Refining a nanobody against an Orientia tsutsugamushi TPR protein

The target is TPR repeat-containing protein 03 from Orientia tsutsugamushi, and the sequence used here may be a single domain of it. The site combines helical surfaces, where hydrophobic side chains lie among charged ones, with a largely polar loop.

Target sequence: MKNMCKKLAIILSLILLNTPAIVAEQSIQQNPIQDRAILAKEYFNIGSSFLRLKKYHEAIENFDIAIKYDPSYASAYNSKGIALADLGKSLEAVENYDLAIKYNPSYAGAYINKAVSYRKLRKTEEAII

The binder is a nanobody of 119 residues, which starts as: QVQLVESGGGVVQPGRSLRLSCAASGFTFSFSSMGWYRQAPGKQRELVAYILPSGSTTRYADSVKGRFTISRDNSKNTMYLQMNSLKPEDTAVYYCARRDPLTERFDYWGQGTQVTVSS

This is the structural model for those sequences.
């Protein structure tokens, strides 16, 4: 037991001596934590530009990157929903509007967009029946 | 395929300036964060500066703040590093690098351009 404690202390000391340098290297080169919210906004703006051009697949791709950087980005979910709705994917659009509402319950535009997509879903069900 | 081509390196005296360029092709340049790395002899490669996709946000290593300026022209698929008040410690090979937005890693590099600052 005492020999095991000495080995653990040596291992922990070696980990502590090397870890700060490795973390600093990674945090400078590969970890833009301070920039995640800014990157989310950057990719949201790119996606919004594609949405205005009616390039819906490219818009969704960039909104998904924005959401990767900020999983609570209500505007990105709502705009992804708009692109999906314009592709005729009303069920997926509603799912994204629900996420926009989850992260911003006062998001009036998301409620309106959800209602429009629900109306399209009811028309589709009526046409089948 | 991704290509990054650095230019503008050279030999200069301390206190002088150089401007590096990175010509990019084979990807949508405006979708990627870009960076400049350098590697001095016997040292690890270090991030010098990086710039976000729109160019509105820049970050610098402490050793170059106030002396170096990163910029980009998305219409020309080109990134720049303006290096002012150069010091012997800035002597290194400078690499242009592209950041993959999905992996969040700088995993594409150019061939590098040599910058030598000596008396």
């Amino acid at each position: 037991m005492k020999n095991m404690c000495k080995k653990l202390a040596i291992i922990l000391s070696l980990i502590l001596l090397n870890t700060p340098a490795i973390v600093a290297e990674q945090s400078i080169q590969q970890n833009p934590i301070q920039d995640r919210a800014i990157l989310a906004k950057e990719y949201f703006n790119i996606g919004s530009s594609f949405l205005r051009l009616k390039k819906y697949h490219e818009a969704i791709e960039n909104f998904d990157i924005a959401i990767k950087y900020d999983p609570s980005y209500a505007s990105a979910y709502n705009s992804k929903g708009i692109a999906l709705a314009d592709l005729g994917k009303s069920l997926e659009a509603v799912e994204n509007y629900d996420l926009a509402i989850k992260y911003n319950p006062s998001y009036a535009g998301a409620y309106i967009n959800k209602a429009v997509s629900y109306r399209k879903l009811r028309k589709t069900e009526e046409a089948i029946i | 395929q991704v290509q990054l081509v650095e230019s503008g390196g050279g030999v200069v005296q301390p206190g002088r300036s150089l401007r590096l360029s990175c010509a990019a092709s084979g990807f949508t340049f405006s979708f990627s964060s870009m960076g400049w790395y350098r590697q001095a002899p016997g040292k690890q490669r270090e991030l010098v500066a990086y710039i976000l996709p729109s160019g509105s946000t820049t970050r610098y290593a402490d050793s170059v703040k106030g002396r170096f300026t990163i910029s980009r022209d998305n219409s020309k698929n080109t990134m720049y590093l303006q290096m002012n008040s150069l010091k012997p410690e800035d002597t290194a090979v400078y690499y242009c690098a592209r950041r993959d937005p999905l992996t969040e890693r700088f995993d594409y590099w150019g061939q590098g351009t040599q910058v030598t600052v000596s008396s």

All structures and binding changes described here are computational predictions, not experimental observations.

At the start, all three of the binder's complementarity-determining regions (CDRs) meet the target. Phe31 in CDR1 rests against target Ile46 and Phe50. CDR2 covers a helical stretch from target Asp35 to Tyr43, with binder Arg59 forming a salt bridge to the aspartate, and CDR3 reaches target Arg36, Lys68 and Tyr69. Each mutant is made from the running best and compared with it.

The mutant with threonine in place of Tyr50 shows no clear gain or loss in predicted binding. In CDR2, the tyrosine lies against target Asp35 and hydrogen bonds to it, whereas the shorter threonine only grazes target Gln29. Binder Arg59 now nestles against Asp35, which may make up for the missing ring. The starting design remains the running best.

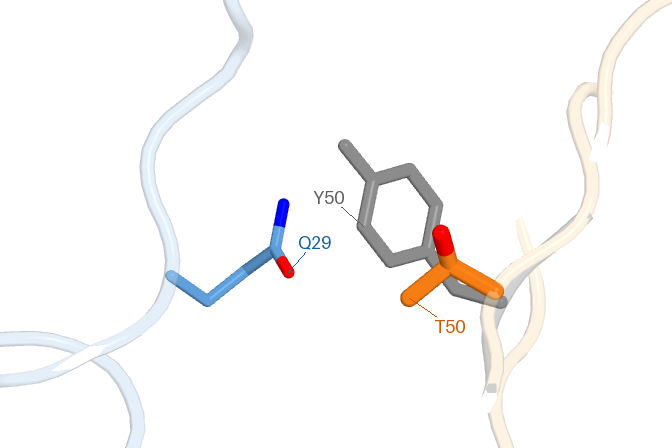
Threonine (orange) in place of Tyr50 (gray), with target Gln29 (blue). Throughout, dashed lines are the polar contacts of just the one model drawn; only those that persist from model to model count as bonds in the text.

With leucine in place of Pro53, predicted affinity is sharply up. The CDR2 proline touches target Tyr43, while leucine lies against both Tyr43 and Glu42. Its longer nonpolar side chain probably covers this helical surface more fully, outweighing the loss of a hydrogen bond from binder Ser56 to target Glu42. This mutant becomes the running best.

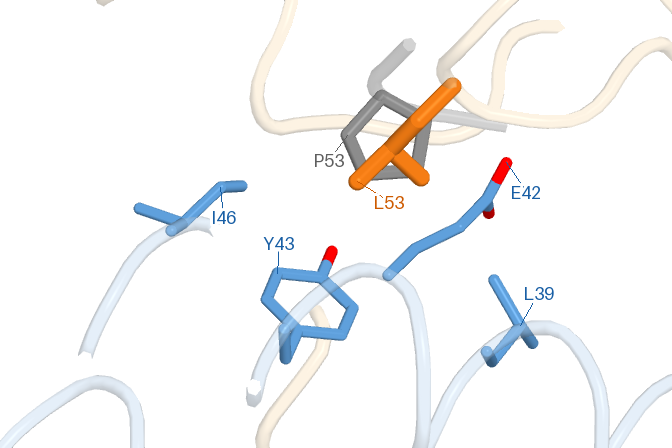
Leucine in place of Pro53, with target Leu39, Glu42, Tyr43 and Ile46.

Tyrosine in place of Phe106 registers as a predicted gain in affinity. The change adds a hydroxyl to a CDR3 ring, but neither residue keeps a lasting contact with the target. Elsewhere, binder Tyr50 gains contact with target Ile28, and binder Arg99 loses a hydrogen bond to target Asn31. These contacts do not readily explain the gain. The change is carried forward.

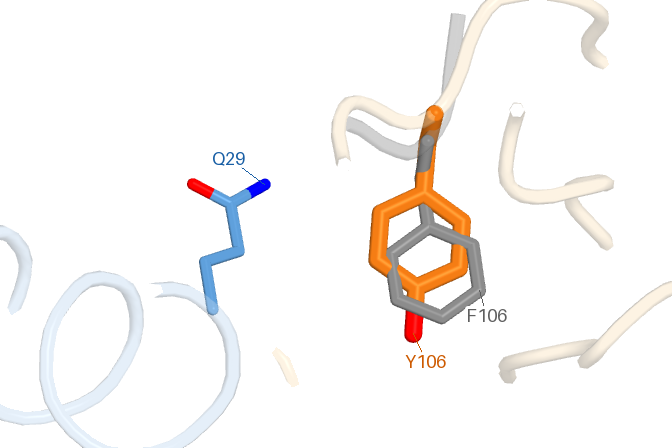
Tyrosine in place of Phe106, with target Gln29.

Isoleucine in place of Pro101 pushes predicted binding steeply downward. Both side chains sit against target Tyr43 and Ile65, but the backbone hydrogen bond at this CDR3 position moves from target Tyr69 to Lys68, and binder Glu104 loses its packing against those residues. Proline's ring restricts the backbone, so it may hold the loop in a shape that isoleucine cannot maintain. Proline stays.

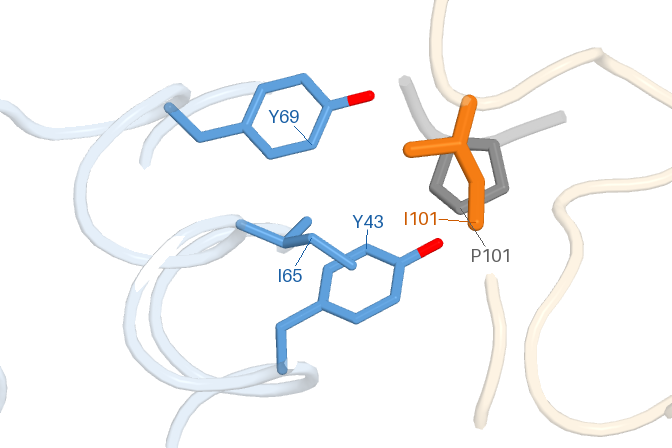
Isoleucine in place of Pro101, with target Tyr43, Ile65 and Tyr69.

According to the prediction, alanine in place of Leu52 together with phenylalanine in place of Arg99 makes the binder much worse at holding the target. In CDR2, leucine covers target Asp35, Ile38 and Leu39, whereas alanine just brushes Glu42. In CDR3, phenylalanine meets target Asn31, where arginine had no stable partner. The binder also repositions, and its Tyr50 loses the hydrogen bond to target Asp35. Uncovering the hydrophobic patch is a plausible cost, but the effects of the changes cannot be separated. Neither is kept.

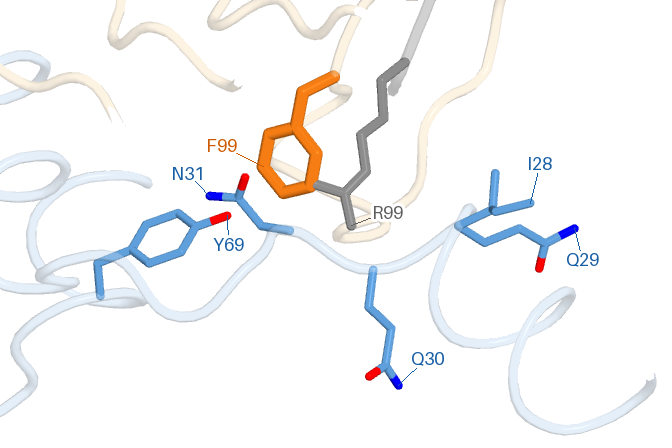
Phenylalanine in place of Arg99, with target Ile28, Gln29, Gln30, Asn31 and Tyr69.

Asparagine in place of Leu53 in the binder weakens computed binding. Asparagine touches target Tyr43 and hydrogen bonds to it, and makes a backbone hydrogen bond with target Glu42. However, leucine's packing against Glu42 is gone, as is the backbone hydrogen bond between binder Ser54 and that residue. As the side chains are similar in size, nonpolar coverage seems to be worth more here than added polar bonds. Leucine is retained.

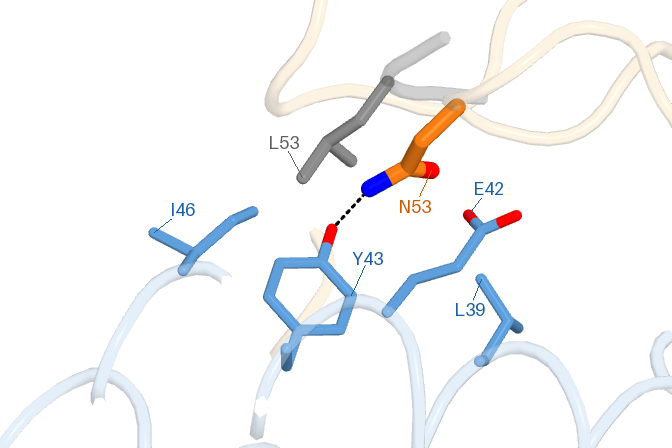
Asparagine in place of Leu53, with target Leu39, Glu42, Tyr43 and Ile46.

The mutant with isoleucine in place of Leu102 is predicted to bind about as well as the running best. This CDR3 position makes a backbone hydrogen bond with target Lys68 in both designs. Such a bond need not depend on where the side chain branches, which probably explains the tolerance. The change is not adopted.

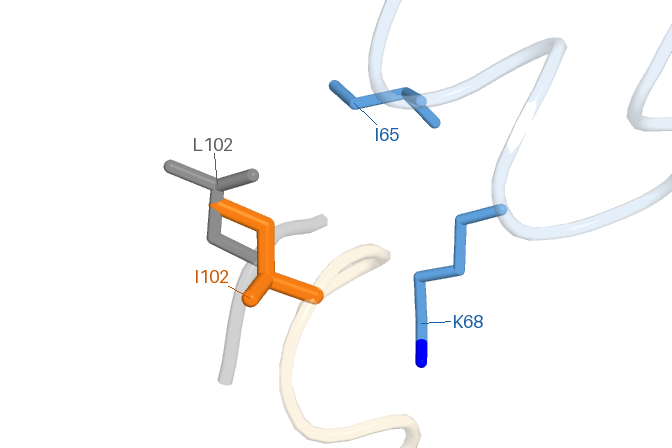
Isoleucine in place of Leu102, with target Ile65 and Lys68.

With alanine in place of Ser33 and asparagine in place of Asp100, modelled affinity is up. In CDR1, the serine's light touch on target Leu39 gives way to equally light touches on target Ile33 and Tyr43. Binder position 100, in CDR3, loses its negative charge and has no persistent contact either way.

The larger difference is that the binder settles into a new orientation. In its framework, Tyr37 now hydrogen bonds to target Asn31 and the backbone of Gln29, and Arg45 takes over contact with target Ile28 from binder Leu47 and Tyr50. This new hold on the target's loop may account for the gain, although neither change can be credited alone. Both enter the running best.

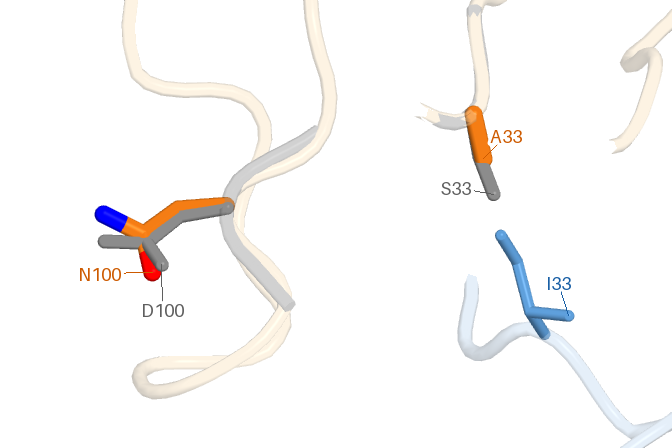
Alanine in place of Ser33 and asparagine in place of Asp100, with target Ile33.

Phenylalanine in place of Ala33 registers as a predicted loss of affinity. The ring makes firm contact with target Leu39, where alanine only skimmed the surface. The binder moves, however, and its Tyr37 and Arg45 lose their new contacts with the target's loop. A bulky residue here may prevent the close approach that a small one allows. Alanine stays.

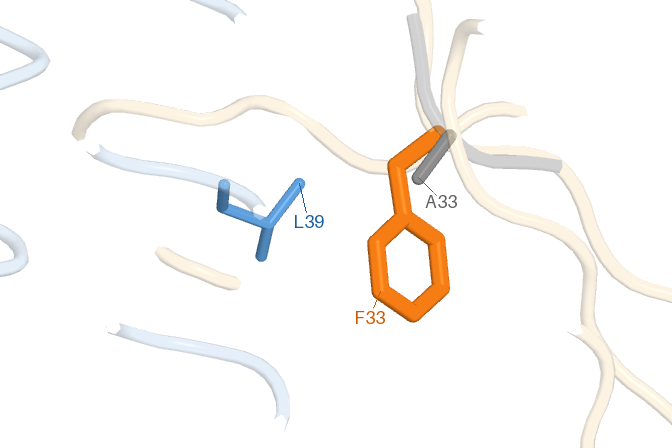
Phenylalanine in place of Ala33, with target Leu39.

Leucine in place of Pro101 drives predicted binding far downward. Leucine preserves the contacts with target Tyr43 and Ile65 and the backbone hydrogen bond with Tyr69. Yet the binder reorients, losing the loop contacts of Tyr37 and Arg45 as its Leu47 and Tyr50 return to target Ile28. As with isoleucine, hydrophobicity appears to be no substitute for proline's constrained backbone. The mutant is dropped.

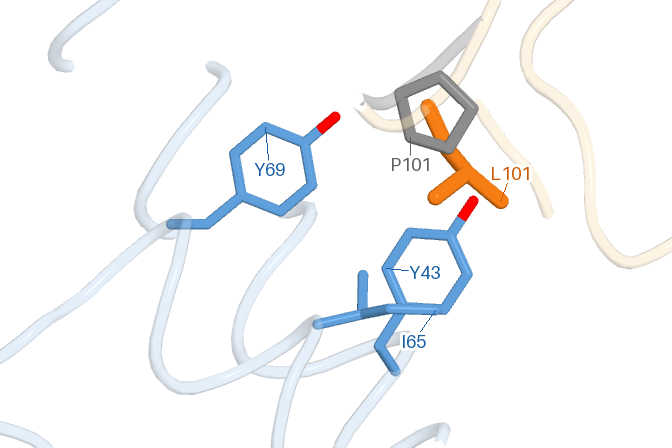
Leucine in place of Pro101, with target Tyr43, Ile65 and Tyr69.

In the prediction, tyrosine in place of Leu52 with leucine in place of Arg99 leaves the binder worse at holding the target. Tyrosine still covers target Ile38 and Leu39 and adds hydrogen bonds to the backbone of Pro32 and Asp35, but it gives up target Ile33. Leucine at binder position 99 keeps arginine's contact with Ile33, but not its hydrogen bond to the backbone of target Asn31. Binder Tyr37 also loses its bond to Asn31, and Arg45 leaves target Ile28. New packing elsewhere on the loop apparently does not compensate, and both changes are discarded.

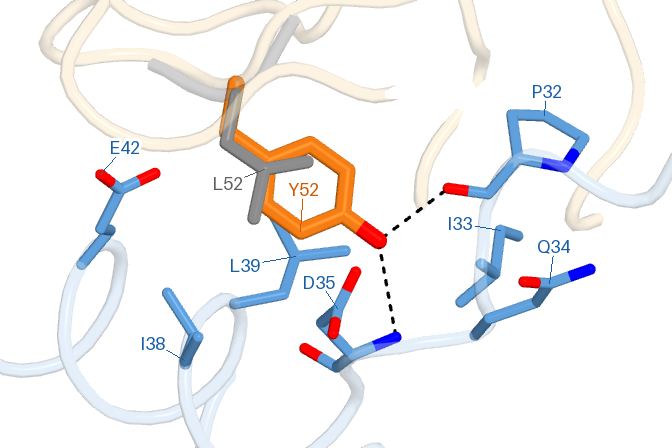
Tyrosine in place of Leu52, with target Pro32, Ile33, Asp35, Ile38 and Leu39.

Valine in place of Leu53, combined with glycine in place of Arg105, weakens modelled binding. Valine retains leucine's contacts with target Glu42 and Tyr43, while glycine removes the CDR3 side chain that lay against target Gln30. The binder shifts, and its Tyr37 and Arg45 let go of the loop, although its Arg99 gains a hydrogen bond to target Tyr69. The smaller valine, the missing arginine or glycine's flexibility could each contribute. The running best is unchanged.

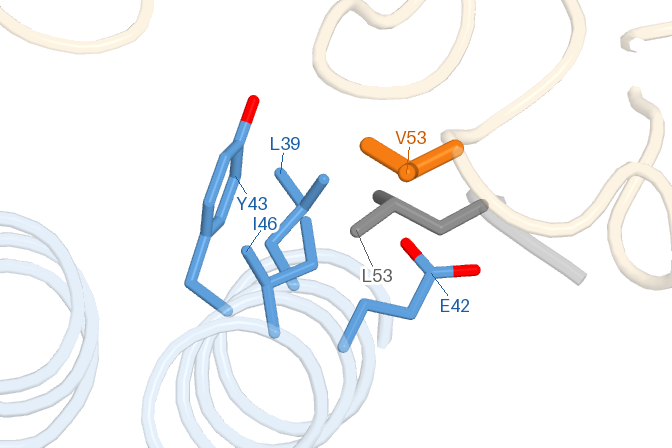
Valine in place of Leu53, with target Leu39, Glu42, Tyr43 and Ile46.

The mutant with tryptophan in place of Pro101 is predicted to bind less well and is set aside. Tryptophan keeps the contact with target Ile65 and the backbone hydrogen bond with Tyr69, but leans on target Lys68 instead of Tyr43. The result again suggests a preference for proline's compact, rigid ring. The contacts do not explain why tryptophan costs less than isoleucine or leucine.

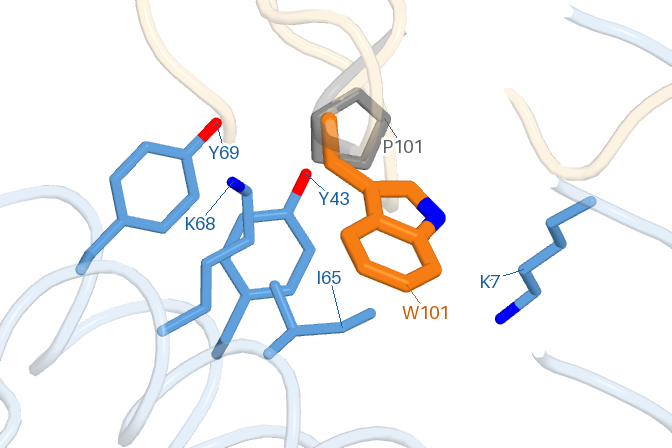
Tryptophan in place of Pro101, with target Tyr43, Ile65, Lys68 and Tyr69.

With phenylalanine in place of Tyr50 and glycine in place of Arg99, computed affinity is sharply down. Both original residues rest on target Ile33, with tyrosine hydrogen bonding to target Asp35 and arginine to the backbone of Asn31. Neither replacement has a side chain capable of those bonds, and neither stays in contact. The binder moves, and its Tyr37 and Leu47 lose loop contacts too. How the cost divides between the changes is unknown, and neither is kept.

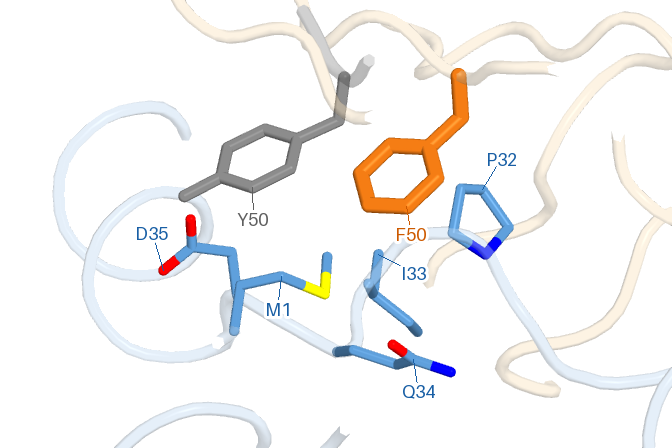
Phenylalanine in place of Tyr50, with target Pro32, Ile33, Gln34 and Asp35.

Isoleucine in place of Tyr50 brings a predicted loss of affinity. It only grazes target Gln29, giving up tyrosine's contact with target Ile33 and its hydrogen bond to Asp35. The binder reorients, and its Tyr37 and Arg45 disengage from the loop. Since threonine was tolerated here in the starting design, tyrosine may matter more in the later orientation, where it also meets Ile33. Tyrosine stays.

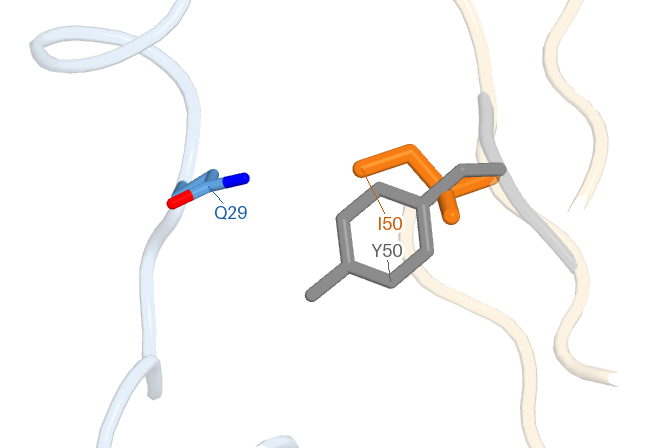
Isoleucine in place of Tyr50, with target Gln29.

Glycine in place of Glu104 sends expected binding steeply downward. This CDR3 glutamate forms salt bridges with target Arg36 and Lys68 and lies against Lys68 and Tyr69. Glycine retains only a faint touch on Tyr69, and the binder shifts, losing the loop contacts of Tyr37 and Arg45. Depriving the target's positive charges of their partner is a likely cause. The change is rejected.

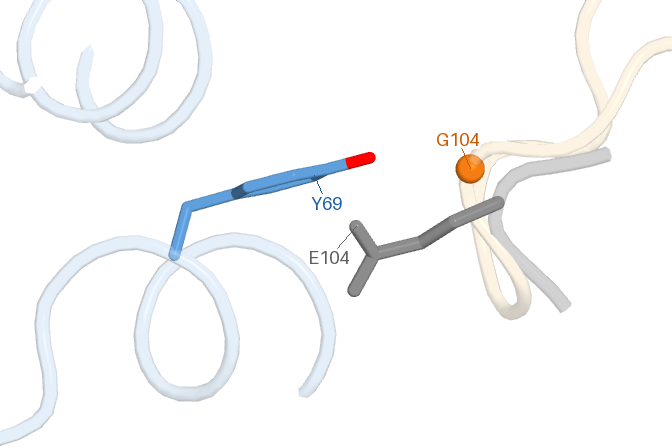
Glycine in place of Glu104, with target Tyr69.

According to the prediction, phenylalanine in place of Glu104 makes the binder much worse at holding the target. The ring contacts target Arg36, Lys68 and Tyr69 but cannot form salt bridges, and the framework again slips from the loop. Filling the space fares poorly, as does emptying it, which points to the negative charge as the important property. Glutamate is retained.

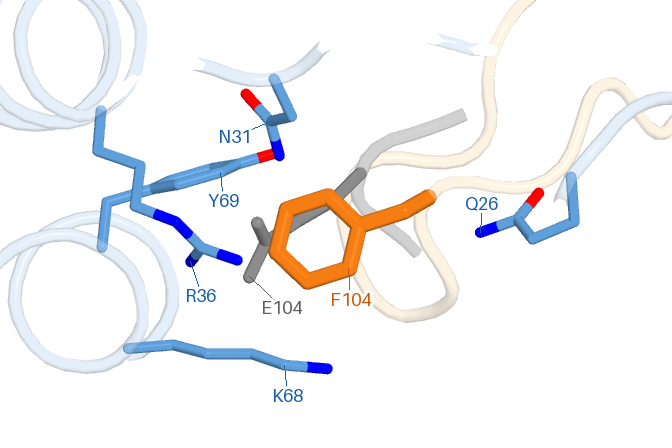
Phenylalanine in place of Glu104, with target Arg36, Lys68 and Tyr69.

Tyrosine in place of Leu52, as the sole change in the binder, weakens predicted binding. It hydrogen bonds to target Asn31 and Asp35 and lies against Asp35 and Leu39, but loses leucine's contacts with target Ile33 and Ile38. The binder moves, at the expense of the Tyr37 and Arg45 contacts. Tyrosine is thus unfavorable even with binder Arg99 intact, perhaps because leucine fits the aliphatic patch better. The change is not kept.

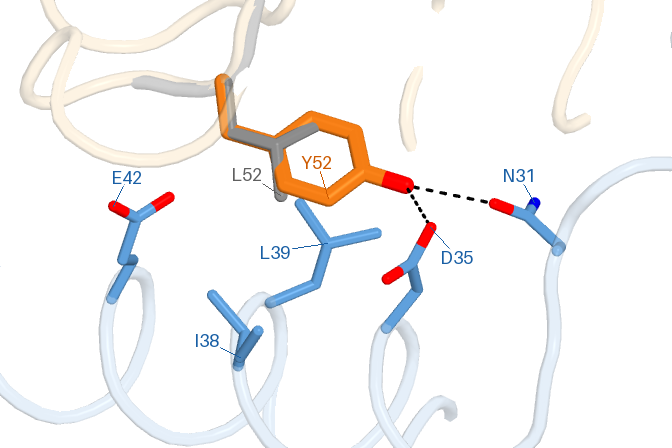
Tyrosine in place of Leu52, with target Asn31, Asp35, Ile38, Leu39 and Glu42.

The best design overall carries alanine in place of Ser33, leucine in place of Pro53, asparagine in place of Asp100 and tyrosine in place of Phe106. It is predicted to bind far better than the starting design, and its interface is modelled with confidence. In this complex, binder Tyr106 does reach the target, lying against Gln30 and making a backbone hydrogen bond with it.

Final sequence: QVQLVESGGGVVQPGRSLRLSCAASGFTFSFSAMGWYRQAPGKQRELVAYILLSGSTTRYADSVKGRFTISRDNSKNTMYLQMNSLKPEDTAVYYCARRNPLTERYDYWGQGTQVTVSS

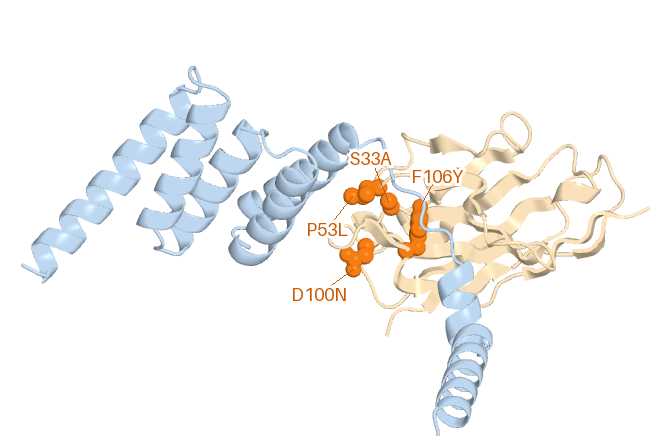
The whole final complex, with the target in pale blue, the binder in pale orange and the side chains that differ from the start as orange spheres.

On the target's helices, the predictions favor medium-sized nonpolar side chains from CDR2: Leu52 over target Ile38, Leu39 and the nearby loop residue Ile33, and Leu53 against target Glu42 and Tyr43. From CDR3 they favor proline at 101, beside target Tyr43 and Ile65, and a negative charge at 104 to pair with target Arg36 and Lys68. Binder position 102 accepts either leucine or isoleucine. Binder Phe31, Ser54 and Arg59 also contact the helices, but their preferences are untested.

Along the target's loop, the predictions favor an orientation that engages framework Tyr37 and Arg45. It goes with a small residue at binder position 33 and with Tyr50 spanning target Ile33 and Asp35. Binder Asn100 and Tyr106 are part of the favored design, as are Arg99 and Arg105, though only Tyr106 among these is tested alone. The changes to avoid are bulk at 33, tyrosine at 52, a polar residue such as asparagine at 53, and replacement of Pro101 or Glu104. A new local contact does not generally improve predicted binding when it comes at the cost of the framework's hold on the loop.